Engineer: What surface does this minibinder cover? The target is a pyridoxamine 5'-phosphate oxidase N-terminal domain-containing protein from the Terrabacteria group.

Target: MSQMDGGTTSDTFSALAAEPYLSLTTYRRNGTPVPTPVWAAPSGGHLLVWTGAESGKVKRLRHTPVATVAPCDRGGSLLGEPVAAHARIMRRDENPALNTAMKAKYGWQFRISALGAAIGRVIGIARPGQIGLEITLEA

Starting binder: SIKKIILIILFIIIENIIYYIYYNKYKKYDDDDDPNNPPGEPSPLEGLQIFLFILFDDFKELYKKID

Analyst: Every structure and outcome here is computed rather than measured. The binder's first helix lies along the target's Ile112, Leu115 and Arg127. Its acidic loop faces the target's Arg28 and Arg60, and its second helix crosses the target's Lys57, Pro37, Trp39 and Arg74.

Engineer: In the first round, would N24K be a step backward?

Analyst: More like standing still, by prediction. Binder Asn24, in the first helix, only grazes target Ala126, and lysine finds no lasting partner. The starting design remains the current lead.

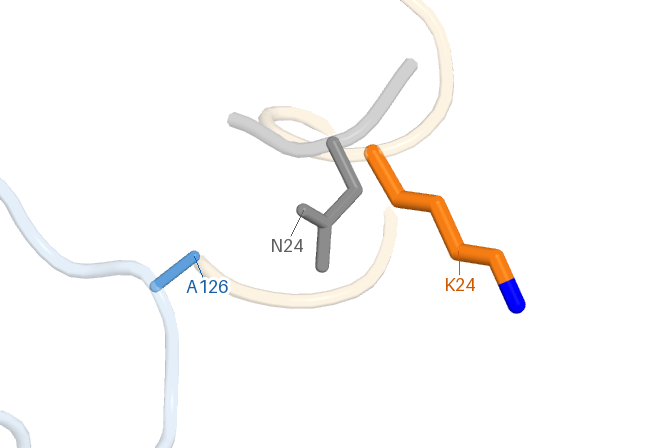
N24K near target Ala126, with the old side chain gray, the new one orange and the target blue. Dashes in these pictures mark polar contacts in a single prediction; only those that persist from model to model count as bonds in the text.

Engineer: How does I8G/N37D/I50V bind compared with the current lead?

Analyst: More weakly, as modelled, with no reliable placement. Binder Ile8 and Ile50 normally rest on target Ile112 and Pro37, respectively. Shrinking them may cost hydrophobic packing, though the loop substitution could also contribute.

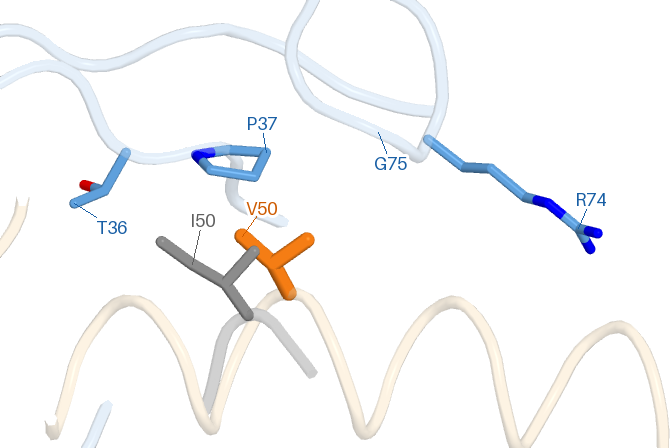
I50V with target Thr36, Pro37, Arg74 and Gly75.

Engineer: Does Q49E improve binding?

Analyst: Yes, predicted binding improves, making this the current lead. In the second helix, binder Gln49 merely brushes target Thr51 and Gly52. Glutamate, similar in size but negative, forms a salt bridge with target Lys57, which likely explains the gain.

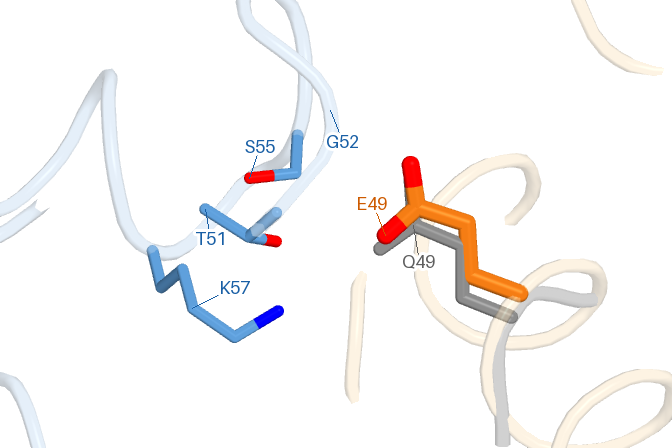
Q49E with target Thr51, Gly52 and Lys57.

Engineer: Is F11W/E49K bad news?

Analyst: Yes, modelled binding suffers, and the arrangement is uncertain. Binder Lys49 would put a positive charge beside target Lys57, replacing the salt bridge. Tryptophan might also crowd target Ile112, where binder Phe11 sits.

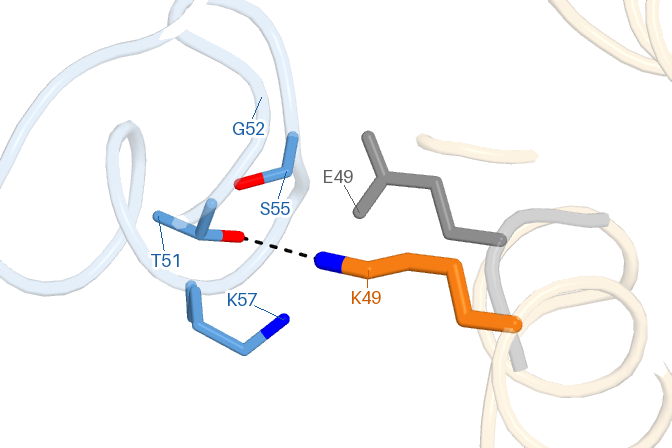
E49K with target Thr51, Ser55 and Lys57.

Engineer: How does N37D/P39S/E46A change affinity?

Analyst: It is expected to lower it, and no dependable complex emerges. Binder Glu46 pairs with target Lys57 and Arg60 and hydrogen-bonds to that lysine's backbone. Alanine's side chain can do neither, a plausible cause, although two loop residues near target Arg28 change too.

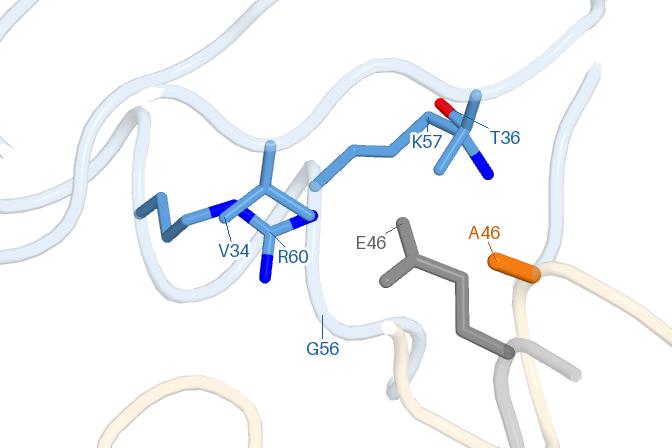
E46A with target Thr36, Lys57 and Arg60.

Engineer: Would I8L/E41P/F53S set the binder back?

Analyst: Yes, predicted binding worsens greatly, with no trustworthy pose. Binder Phe53 nestles among target Tyr21, Pro37, Val38 and Trp39, a patch serine probably cannot fill. Proline might also distort the loop where binder Glu41's backbone bonds to target Arg28.

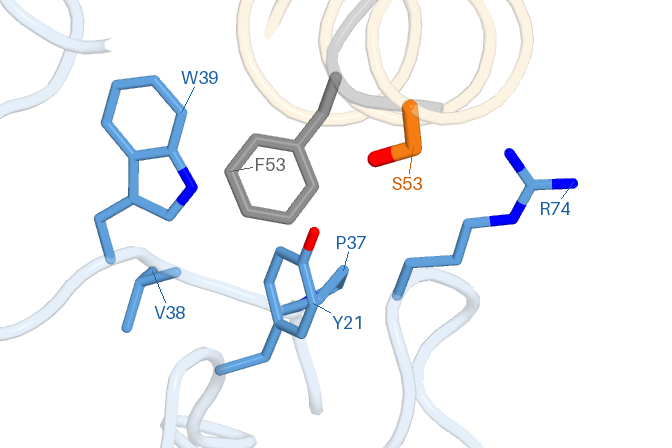
F53S, overlaid on the earlier pose, with target Tyr21, Pro37 and Trp39.

Engineer: Describe how E46W/I54Y/D57W binds relative to the current lead.

Analyst: Far more weakly, by prediction, and its position is unresolved. The binder gives up Glu46, which pairs with target Lys57 and Arg60, and Asp57, which engages target Arg74 and Tyr21. Binder Ile54 also meets that Arg74. Bulky aromatics presumably suit these charged sites poorly.

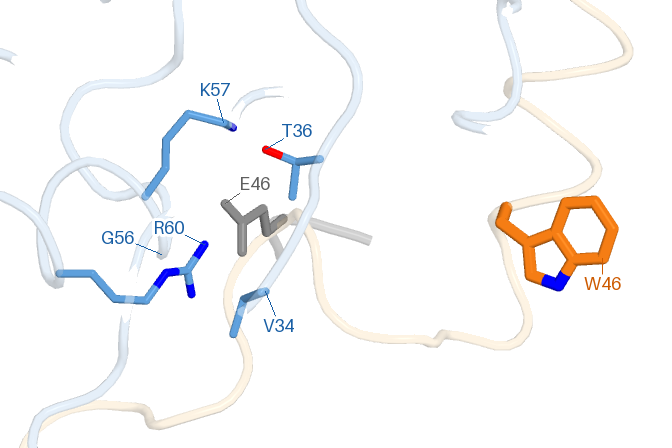
E46W, overlaid on the earlier pose, with target Thr36, Lys57 and Arg60.

Engineer: Is binding improved with F59D?

Analyst: No, computed binding declines sharply, leaving no convincing placement. Binder Phe59, in the second helix, only skims target Ile112, so contacts alone don't explain this. A charge may be costly in nonpolar surroundings, or may unsettle the helix.

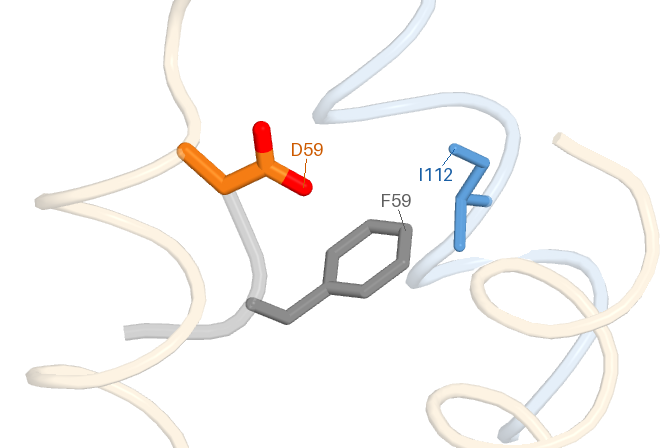
F59D, overlaid on the earlier pose, with target Ile112.

Engineer: Does F56M spell trouble?

Analyst: No, good news: predicted binding rises, and the substitution is kept. Binder Met56 retains phenylalanine's contacts with target Trp39, Gln109 and Ile112. It also reaches target Trp108, as binder Phe59, Lys60 and Tyr63 now do. The flexible side chain may let the second helix settle closer.

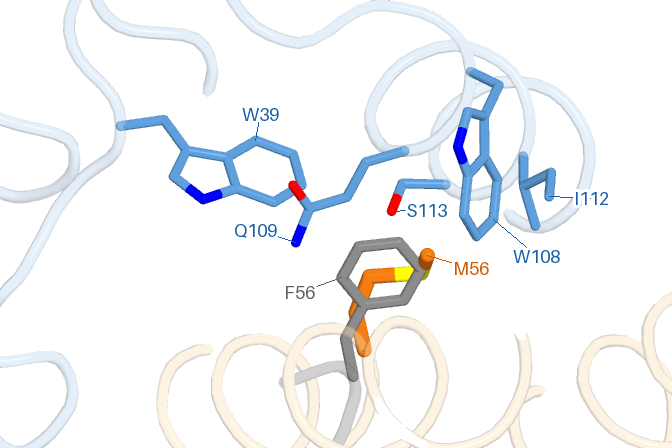
F56M with target Trp39, Trp108, Gln109 and Ile112.

Engineer: What does N37V do to affinity?

Analyst: It is predicted to raise it, so it carries forward. In the binder's loop, Asn37 hardly reaches target Arg28, whereas valine lies against it, perhaps suiting arginine's hydrocarbon stretch. The gain comes despite binder Met56 leaving target Trp108 and binder Asp57 losing its salt bridge to target Arg74.

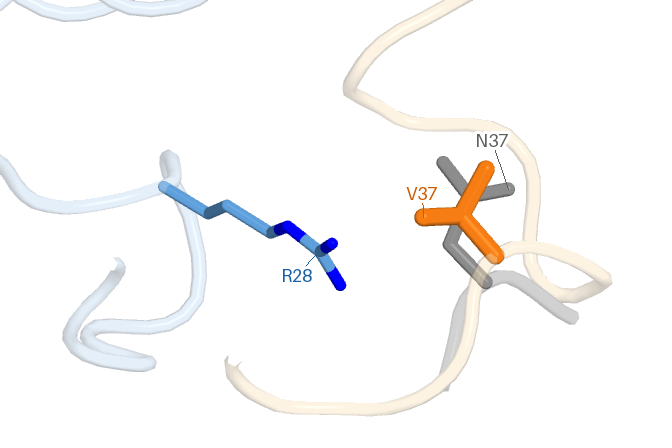
N37V with target Arg28.

Engineer: Would Y23R/D30R be a step backward?

Analyst: Yes, modelled binding worsens. Binder Tyr23 leans on target Pro128, while arginine only grazes target Ile125 and Ala126. Binder Arg30 keeps aspartate's backbone hydrogen bond to target Lys59 but forfeits the salt bridge. Either loss could matter.

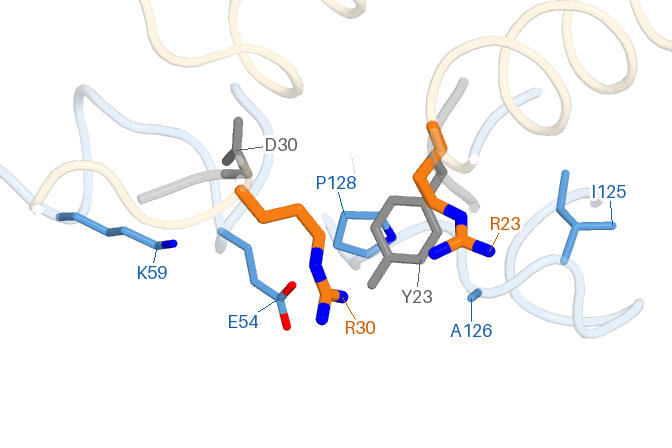
Y23R/D30R with target Lys59, Ile125, Ala126 and Pro128.

Engineer: How does D32E/E46D compare with the current lead?

Analyst: It binds more tightly in the prediction and takes over. Binder Asp46 preserves the salt bridges to target Lys57 and Arg60 and adds a hydrogen bond to target Gly56's backbone, so the shorter acid may fit better. Binder residue 32 trades its salt bridges for packing against target Arg28 and a bond to target Arg29's backbone. The two effects cannot be separated.

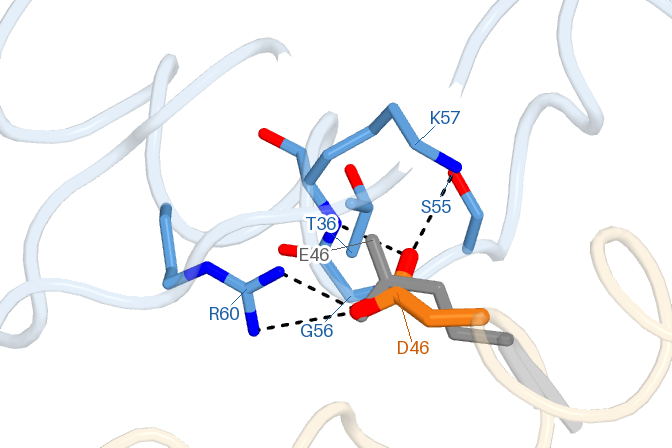
E46D with target Gly56, Lys57 and Arg60.

Engineer: Can you tell me whether F11Y/E15S/L52N improves binding?

Analyst: No, predicted binding declines steeply. Binder Tyr11 still meets target Ile112, but binder Ser15 loses glutamate's salt bridge to target Arg127. Binder Leu52 has little target contact, so polar asparagine there might instead disturb the binder's own packing.

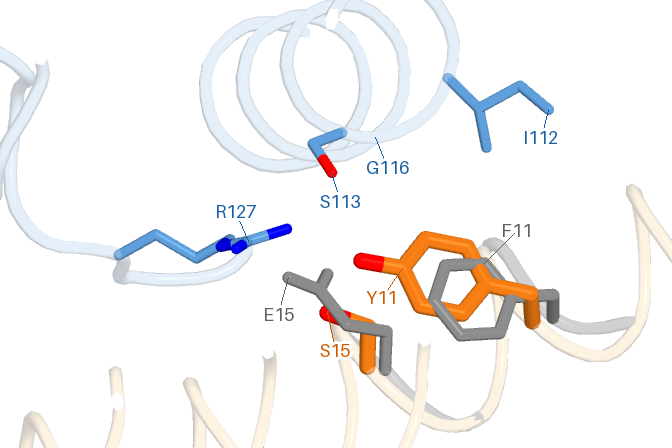
F11Y/E15S with target Ile112, Gly116 and Arg127.

Engineer: Is F11R/D31P/G47E bad news?

Analyst: No, computed binding rises, and this becomes the current lead. Binder Arg11 stays against target Ile112 and adds hydrogen bonds to target Gln109 and Ser113. These may offset the salt bridges lost from binder Asp31 to target Arg28 and from binder Glu15 to target Arg127. Binder Glu47 has no consistent target partner.

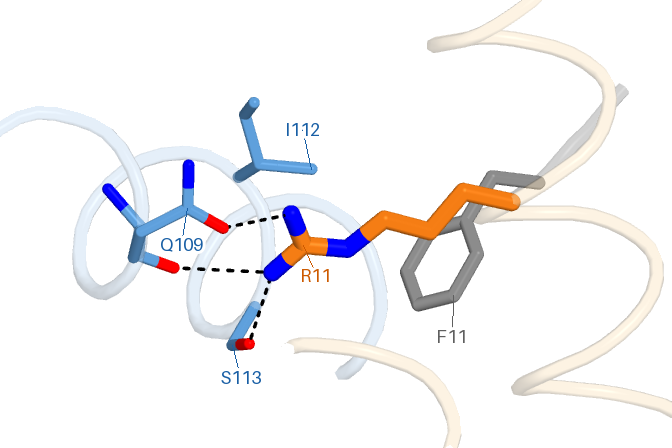
F11R with target Gln109, Ile112 and Ser113.

Engineer: How does R11Y/L48V/D58F change affinity?

Analyst: It is expected to raise it, and all three are kept. Binder Tyr11 holds onto target Ile112 without arginine's hydrogen bonds, while binder Glu15 regains its salt bridge to target Arg127. Binder Val48 and Phe58 make no stable target contact, and the aspartate's bridge to target Arg74 disappears, so contacts explain the gain only partly.

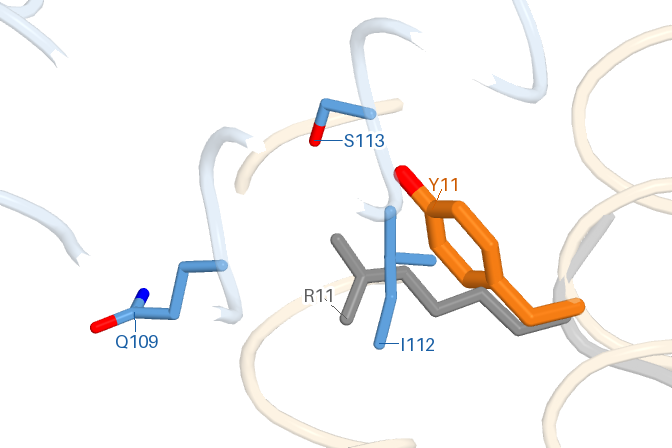
R11Y with target Gln109, Ile112 and Ser113.

Engineer: Would L45G/I50L set things back?

Analyst: Yes, predicted binding worsens greatly. Binder Leu45 covers target Glu54 and Ser55, whereas glycine scarcely reaches the serine and may loosen the second helix. Binder Tyr26 also loses target Glu54. Binder Leu50 keeps target Pro37 and adds Gly75, making glycine the likelier, though unproven, cause.

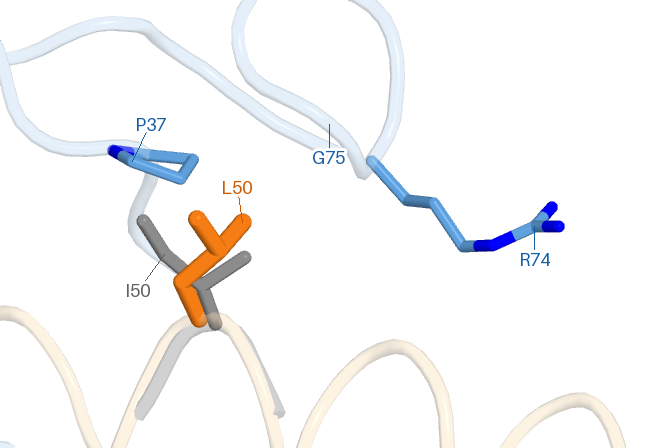
I50L with target Pro37, Arg74 and Gly75.

Engineer: Which design is best overall?

Analyst: The one from the R11Y/L48V/D58F round. It carries F11Y/D31P/D32E/N37V/E46D/G47E/L48V/Q49E/F56M/D58F and is predicted to bind far better than the start, with a confidently modelled interface.

Final binder: SIKKIILIILYIIIENIIYYIYYNKYKKYDPEDDPNVPPGEPSPLDEVEIFLFILMDFFKELYKKID

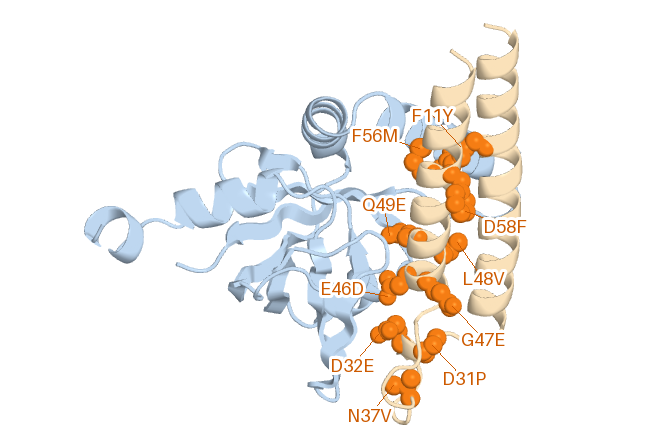
The final complex, with the target pale blue, the binder pale orange and side chains that differ from the start as orange spheres.

Engineer: So what does this target want from a binder?

Analyst: The predictions favor acids facing its basic residues: binder Asp46 and Glu49 at target Lys57, with the aspartate also reaching target Arg60, binder Glu15 at target Arg127, and binder Asp30 and Asp57 at target Lys59 and Arg74, respectively.

They also favor hydrophobic packing: binder Phe53 by target Pro37 and Trp39, binder Met56 and Phe59 by target Ile112, binder Val37 on target Arg28, and binder Leu45 over target Glu54 and Ser55. Binder position 11 accepts phenylalanine, tyrosine or arginine, all touching target Ile112.

They disfavor aspartate at binder position 59, removing or reversing those acids, and shrinking the hydrophobic anchors. Among these preferences, only binder positions 37, 49, 56 and 59 rest on single substitutions; the others are inferred from combined changes.